Target, the bacterial ubiquinol-cytochrome c reductase iron-sulfur subunit: MQDKDKTRRKVLIGLTSAVGLSGLPFAATPFIAAWNPSAKAKAAGAAVKLDVSKMQYGQQIQVSWRKQPVFIVRHTEESIASLDLALPKLADPNSDQIEEPYRGLNPSRSKSPEYSVFSGVCTHLGCAPKYFPEIEPKPWDATWNGGFFCPCHGSMFDIVGRVFKGVPAPTNLIVPPHMFDGSILTIGEDKEL

Starting minibinder: DEEYSALVIYKDGSYDYYILQRIGDKFYVLDKIQKAKLFEEYEYVSDVYNEDGDLVFIYKPKQ

Folding the sequences together gives this model.
């Protein structure tokens, strides 16, 4: 029996202690180190390469390509099998309103059945959507089946970046050209396109 | 000094939308706010886990 409505301390966040350096150093350090490519790979416009074999199942990571975030998600078999649950909620399930380079190839919208690769730039006003992989009720969707929530204006996307009906974002997240060579993902280049 | 708002998701999965007051380096809950009003009148700033492990999305008034 919590008195959440009467206590000011429920949302208490100290700028000097909770938000700064002490709040995130261990959680953020391995993630940053894992996706931070060498200086030789950071040239503007250059393709970005990374070894995705180190990703945990269900993990989402981010890399920078053309100065924009690109999300990479390693799906579980369970999460891929759950994609049909999102279909009734989707505004453009076949990505008819955008350029879709790998249409019909994999449910992931990518060249890999296991990995999705798409822009981390919300198609509404350019905020970064946040990954919530859990299949459980959420404040923004009581029947949430995993996906991305953009906190700027409440836009929602499924786990492969397809936009929901009734949100401010007008289109699916953009899939860039990419290719896989074993576990090495190259973003920004595809010899077959 | 400025009024803020938040979406707070507690560890048990419950949630609420709040108006916050910043006092020094800390934020305090003043009142609840409707979801629609938060997205209409406030813009997203950041998100953080607080000391209790709750996920807090923080918003400031639109200019």
């Amino acid at each position: 029996m919590q008195d959440k409505d009467k206590t000011r301390r429920k949302v208490l966040i100290g700028l000097t202690s909770a938000v700064g350096l002490s709040g995130l150093p261990f959680a953020a350090t391995p993630f940053i180190a894992a996706w931070n490519p060498s200086a030789k790979a950071k040239a503007a416009g250059a393709a970005v390469k990374l070894d995705v074999s180190k990703m945990q199942y269900g993990q989402q990571i981010q890399v920078s390509w053309r100065k924009q975030p690109v999300f990479i998600v390693r799906h579980t078999e369970e999460s891929i099998a759950s994609l049909d649950l999102a279909l009734p909620k989707l505004a453009d399930p076949n990505s008819d309103q955008i350029e879709e380079p790998y249409r019909g190839l994999n449910p992931s919208r990518s060249k890999s059945p296991e990995y999705s690769v798409f822009s981390g730039v919300c198609t509404h006003l350019g905020c970064a959507p946040k990954y919530f992989p859990e299949i459980e009720p959420k404040p923004w969707d009581a029947t949430w089946n995993g996906g991305f929530f953009c906190p700027c204006h409440g836009s929602m996307f499924d786990i492969v970046g397809r936009v929901f009906k009734g949100v401010p974002a007008p289109t699916n997240l953009i899939v860039p050209p990419h290719m896989f060579d074993g576990s090495i993902l190259t973003i920004g280049e595809d010899k077959e396109l | 000094d400025e009024e803020y708002s938040a979406l707070v998701i507690y560890k048990d999965g419950s949630y609420d939308y709040y108006i916050l007051q910043r006092i020094g380096d800390k934020f305090y809950v003043l009142d609840k706010i409707q979801k629609a009003k938060l997205f209409e009148e406030y813009e997203y700033v950041s998100d953080v886990y607080n000391e209790d492990g709750d996920l807090v999305f923080i918003y400031k008034p639109k200019q």

All structures and binding changes described here came from a computational model, and none was observed experimentally.

## Variant 1: L20A, R22Q

Under L20A and R22Q, the predicted interface became neither stronger nor weaker than that of the starting design, the initial reference. Both positions lay on the binder's second strand. L20 had only grazed target V11, and the smaller alanine made no lasting contact, nor did either residue at position 22. The pose moved, but there was apparently little to lose here. Neither edit was kept.

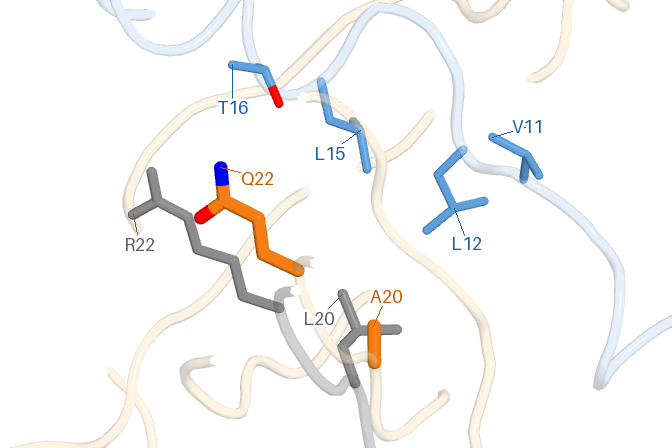
R22Q and L20A near target V11, L12, L15 and T16, with old side chains in gray, new ones in orange and target residues in blue. In every panel, a dashed line is a polar contact in that particular model; only those that persist from model to model count as bonds in the text.

## Variant 2: L7F, V8G, V48I

The variant carrying L7F, V8G and V48I was predicted to be a worse binder than the reference. On the binder's first strand, L7 had rested against target P139 and W140, and V8 against target V11. On its fourth strand, V48 had met target I13 and V19. The variant could not be placed reliably, so its contacts were unknown. Glycine may have destabilized the strand, or the larger side chains may have fitted poorly, but no single edit could be blamed. All were dropped.

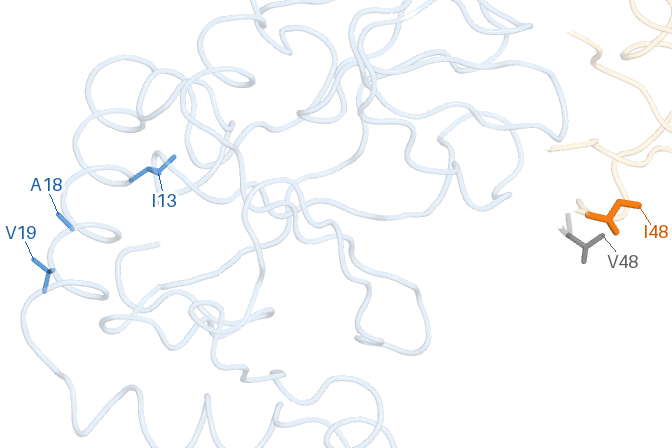
V48I beside target I13, A18 and V19.

## Variant 3: K32G

The K32G complex was modelled as binding about as tightly as the reference. Neither lysine nor glycine at this third-strand position held a contact with the target. In the altered pose, binder K26 and Y28 left target L12, binder F27 left target I13, and Y28 picked up target V11. That these changes came at no clear cost suggested a loosely defined fit to the target's N-terminal segment. The edit was not kept.

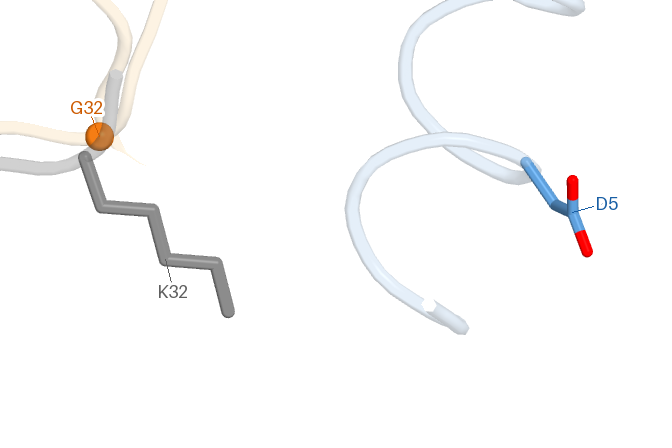
K32G with target D5.

## Variant 4: Y15W, R22K, D47E

Together, Y15W, R22K and D47E strengthened predicted binding. On the binder's second strand, W15 lay against target P139 as the tyrosine had, offering a broader aromatic face to the proline ring. On the fourth strand, E47 preserved the aspartate's salt bridge to target K130 and, being one methylene longer, also packed against that lysine. Binder position 22 still had no stable partner, and binder Y28 lost target L12 as the pose adjusted.

The larger ring and the longer acid were both plausible sources of the gain, though neither was tested alone. This variant became the reference, with all three edits.

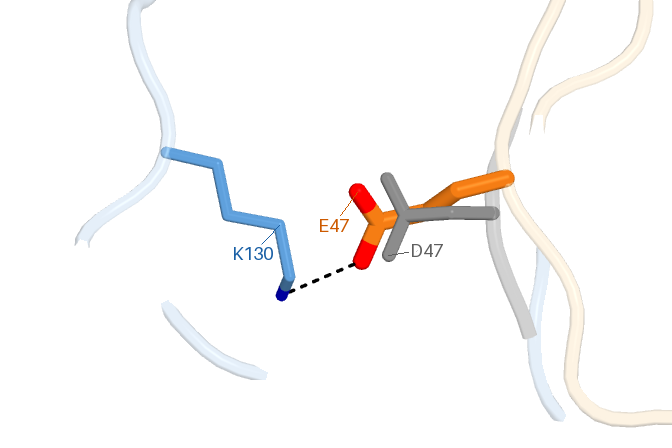
D47E beside target K130.

## Variant 5: K35N

The computed interface for K35N was far better than that of the reference. In a binder loop, K35 had brushed target P139 and W140, whereas asparagine made no persistent contact. The pose changed, bringing binder I9 onto target F132 and binder L55 onto target K130. Packing was lost between binder L7 and target F149, binder I9 and target P139, and binder I58 and target I13. Any benefit therefore seemed indirect, since the asparagine's own contacts did not explain it. K35N was carried into the new reference.

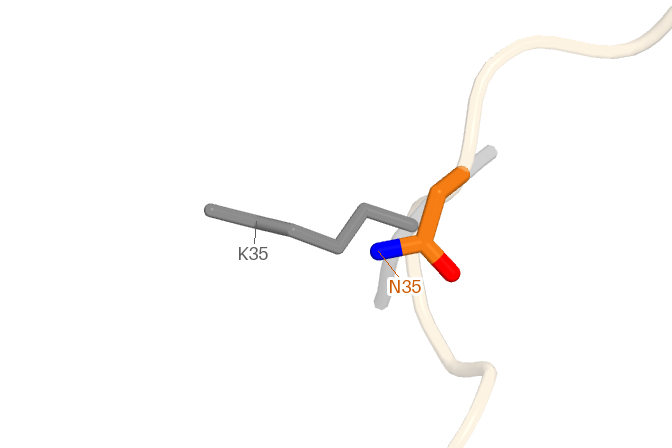
K35N, with the old binder overlaid on the new pose and no target residue near enough to draw.

## Variant 6: K26Y

With K26Y present, the binder's hold on the target was expected to stay about the same. The third-strand lysine had no regular partner in the reference, while tyrosine packed against target L12. An aromatic ring is a reasonable neighbor for leucine, but the added contact brought no clear predicted gain. The reference kept K26.

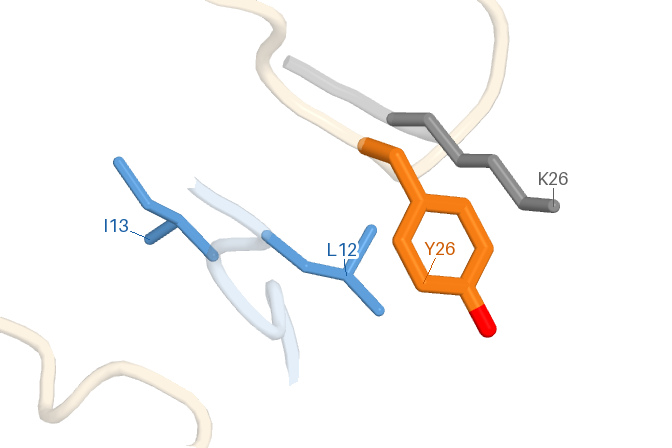
K26Y near target L12 and I13, with the old binder overlaid on the new pose.

## Variant 7: F27E

Under F27E, the modelled interface became weaker. The phenylalanine, on the binder's third strand, had made only glancing contact with target L15. After the pose moved, glutamate lightly touched target V11 and L12. A carboxylate is a poor match for these aliphatic side chains, which may account for the loss, although both old and new contacts were marginal. F27 was retained.

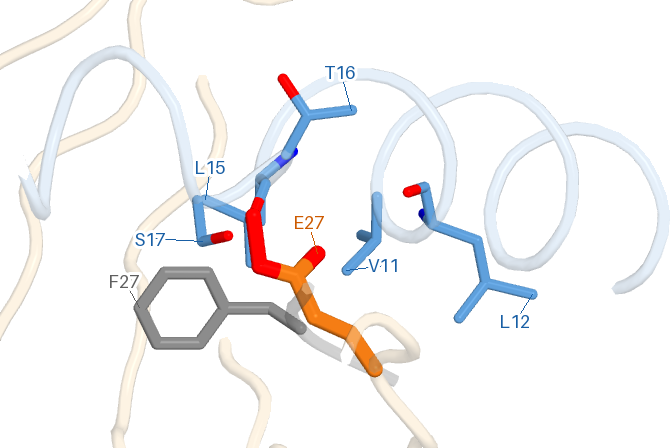
F27E near target V11, L12, L15, T16 and S17, with the old binder overlaid on the new pose.

## Variant 8: Q34E

The Q34E variant was a worse predicted binder than the reference. This binder loop position made no sustained target contact as either an amide or an acid. The pose changed and even added packing, with binder I9 on target P139 and binder L20 on target L12. The contacts did not explain the decline, and the edit was discarded.

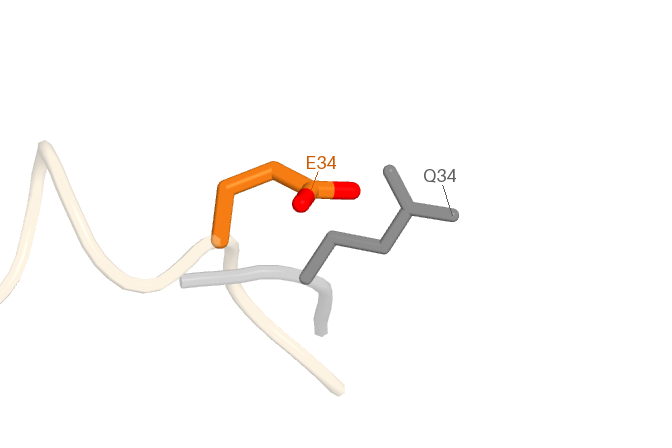
Q34E, with the old binder overlaid on the new pose and no target residue close enough to show.

## Variant 9: V29I, L55I, Y59Q

The complex with V29I, L55I and Y59Q was predicted to bind far less tightly than the reference. Binder V29, on the third strand, had packed against target V11. On the fifth strand, L55 had covered target K130 and F132, while Y59 had both leaned on target P151 and hydrogen-bonded to its backbone.

No dependable pose emerged for the variant. Glutamine can form hydrogen bonds but lacks tyrosine's ring, and isoleucine branches closer to the backbone than leucine, so either fifth-strand edit could have disturbed the fit. Their effects could not be separated from each other or from V29I, and none was kept.

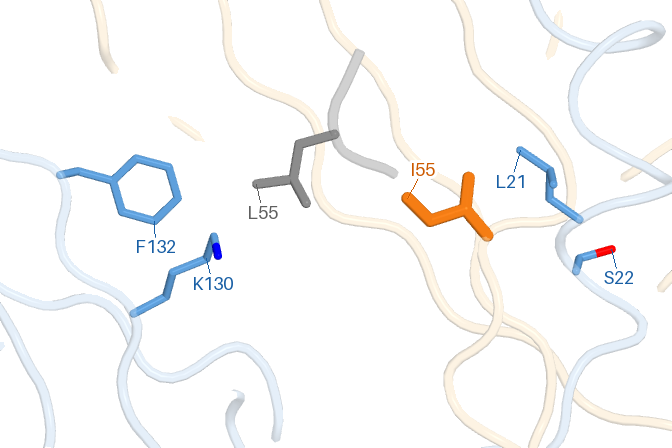
L55I near target L21, S22, K130 and F132, with the variant overlaid on the earlier design's pose.

## Variant 10: S5E, N35K

S5E and N35K in the binder strengthened computed binding. The pose moved, but neither first-strand position 5 nor loop position 35 engaged the target consistently before or after, leaving the gain unexplained by contacts. N35K reversed the earlier favorable edit, so asparagine was evidently not required in this background. The variant became the reference and differed from variant 4 only by S5E.

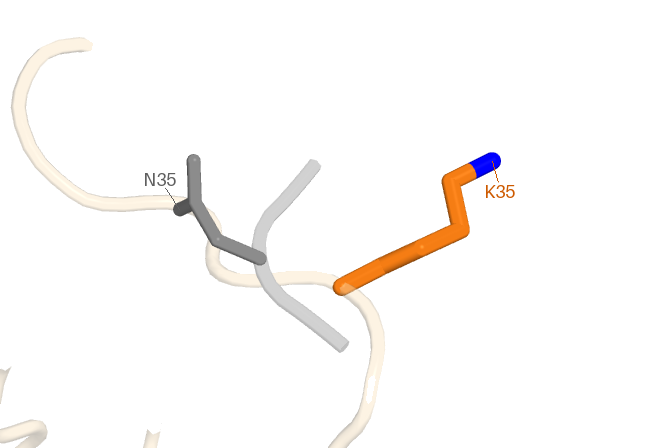
N35K, with the old binder overlaid on the new pose and no target residue within drawing range.

## Variant 11: L7Y

The predicted interface for L7Y was much worse than that of the reference. Leucine on the binder's first strand had packed against both target P139 and W140. Tyrosine reached only P139, and in the shifted pose binder F57 met target W140. The site probably suited a compact aliphatic side chain better than a long, rigid ring. This agreed with the decline of variant 2, which included L7F, although other edits were involved there. L7 stayed.

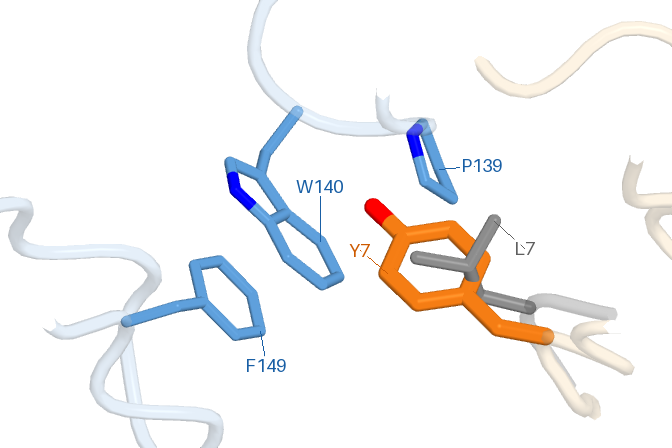
L7Y beside target P139, W140 and F149.

## Variant 12: Y49Q

With Y49Q in place, the binder's predicted grip was essentially unchanged. The fourth-strand tyrosine had skimmed target K130, and after a change of pose glutamine skimmed target L12. One marginal contact replaced another, suggesting that this ring contributed little. The edit was not adopted.

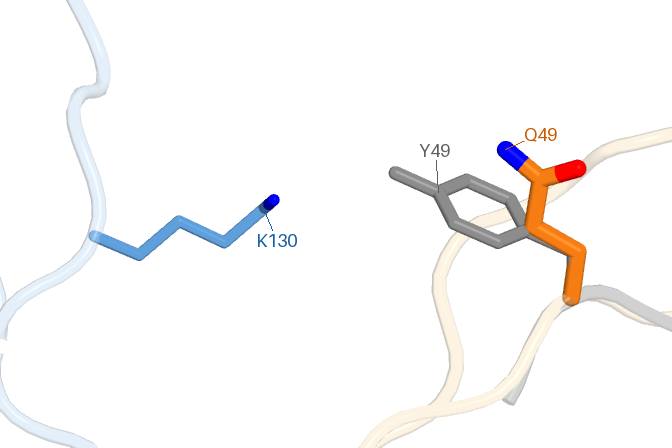
Y49Q with target K130.

## Variant 13: Y44I, V48A

Under Y44I and V48A, the modelled interface became far weaker. Both edits shrank side chains on the binder's fourth strand. I44 still met target P151 and C152, as the tyrosine had, but without a flat aromatic face. Binder V48 had been packing on target L15, whereas alanine only grazed target V19.

As the pose rearranged, binder F39 replaced F57 against target F149, and binder V56 and I58 reached target L15. These new contacts apparently did not make up for the smaller side chains, though the loss could not be assigned to either edit. Both were dropped.

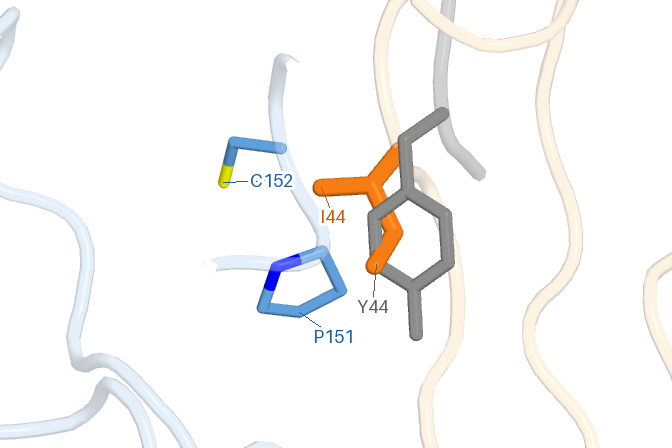
Y44I beside target P151 and C152.

## Variant 14: Y17I

The Y17I variant was predicted to be a much worse binder than the reference. The second-strand tyrosine had only just reached target P139, isoleucine held no target contact, and the pose moved. So light a contact hardly explained so large a loss. The ring may also have supported neighboring binder side chains, but that remained conjecture. Y17 was retained.

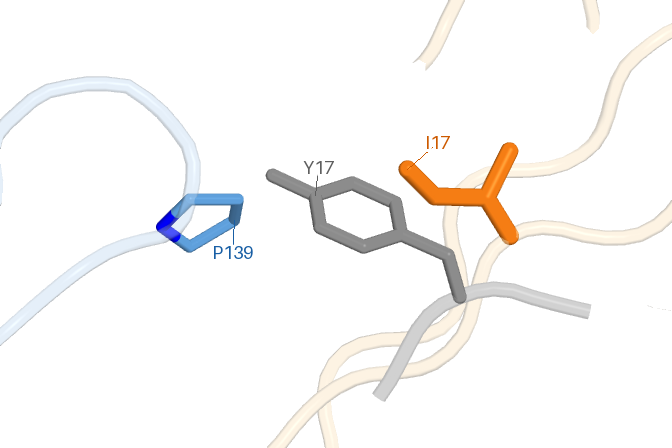
Y17I near target P139.

## Variant 15: G13E

The G13E complex was computed to bind less tightly than the reference. The glycine, on the binder's second strand, had sat at the edge of contact with target E136 and P137. In a shifted pose, glutamate formed a salt bridge with target K138 but also pressed against target E134 and E136. Repulsion from these acids probably outweighed the new ion pair, and losing glycine's backbone freedom may have added to the cost. The edit was not kept.

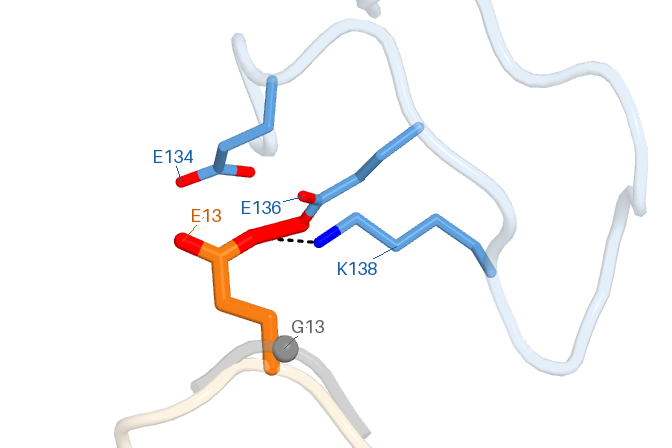
G13E among target E134, E136 and K138, with the old binder overlaid on the new pose.

## Variant 16: E47P

E47P in the binder greatly weakened predicted binding. The glutamate had packed against target K130 and formed a salt bridge with it, and the proline variant had no trustworthy pose. Proline carries no charge and lacks the backbone NH used in strand pairing, so it probably removed the ion pair and may also have distorted the binder's fourth strand. E47 stayed.

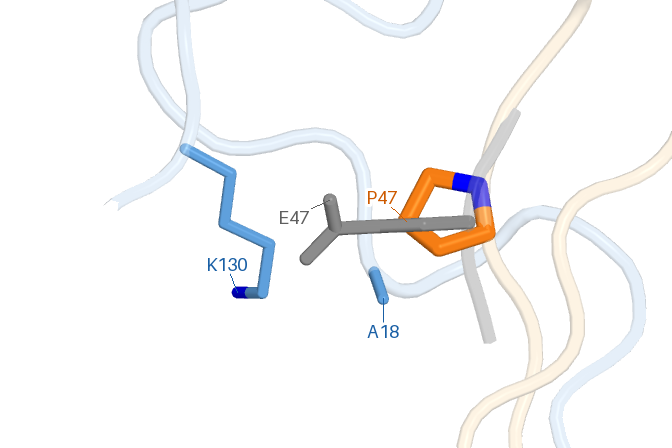
E47P near target A18 and K130, with the variant overlaid on the earlier design's pose.

## Best design and target preferences

The best design was variant 10, carrying S5E, Y15W, R22K and D47E: DEEYEALVIYKDGSWDYYILQKIGDKFYVLDKIQKAKLFEEYEYVSEVYNEDGDLVFIYKPKQ

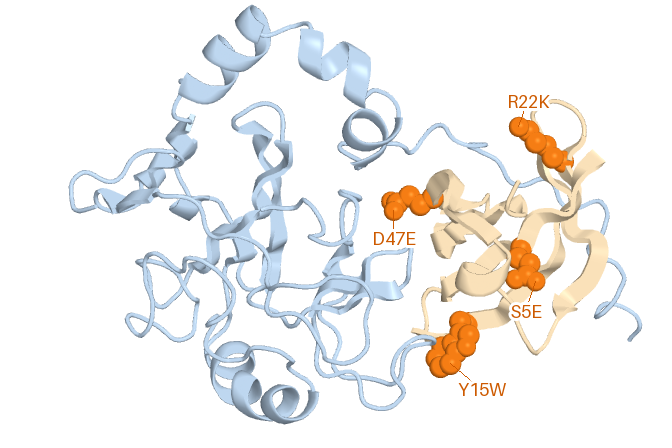
The whole final complex, with the target in pale blue, the binder in pale orange and side chains that differ from the start as orange spheres.

This design had a confidently modelled interface and far better predicted binding than the start.

The predictions favored nonpolar coverage of the target's P137–W140 loop, with binder L7 on P139 and W140, I9 on W140 and nearby F132, and aromatic W15 along P137, K138 and P139. At target K130 they favored an acid at binder position 47, with glutamate providing both charge and packing, and binder L55 covering K130 and F132 alongside it.

Binder aromatics covered target F149 to G154. F57 met F149 and P151, Y44 met P151 and C152, Y59 packed and hydrogen-bonded at P151, and F39 lay on C152 to G154. These and L55 looked worth preserving, although none was edited alone. Contacts with the target's N-terminal segment varied between poses, and the predictions there leaned toward hydrophobic binder residues such as F27 and V48.

The predictions argued against tyrosine at binder position 7, isoleucine at 17, proline at 47 and glutamate at 13, 27 or 34. They also argued against shrinking binder Y44 and V48 together, and against adding an acid for target K138 where it would crowd target E134 and E136.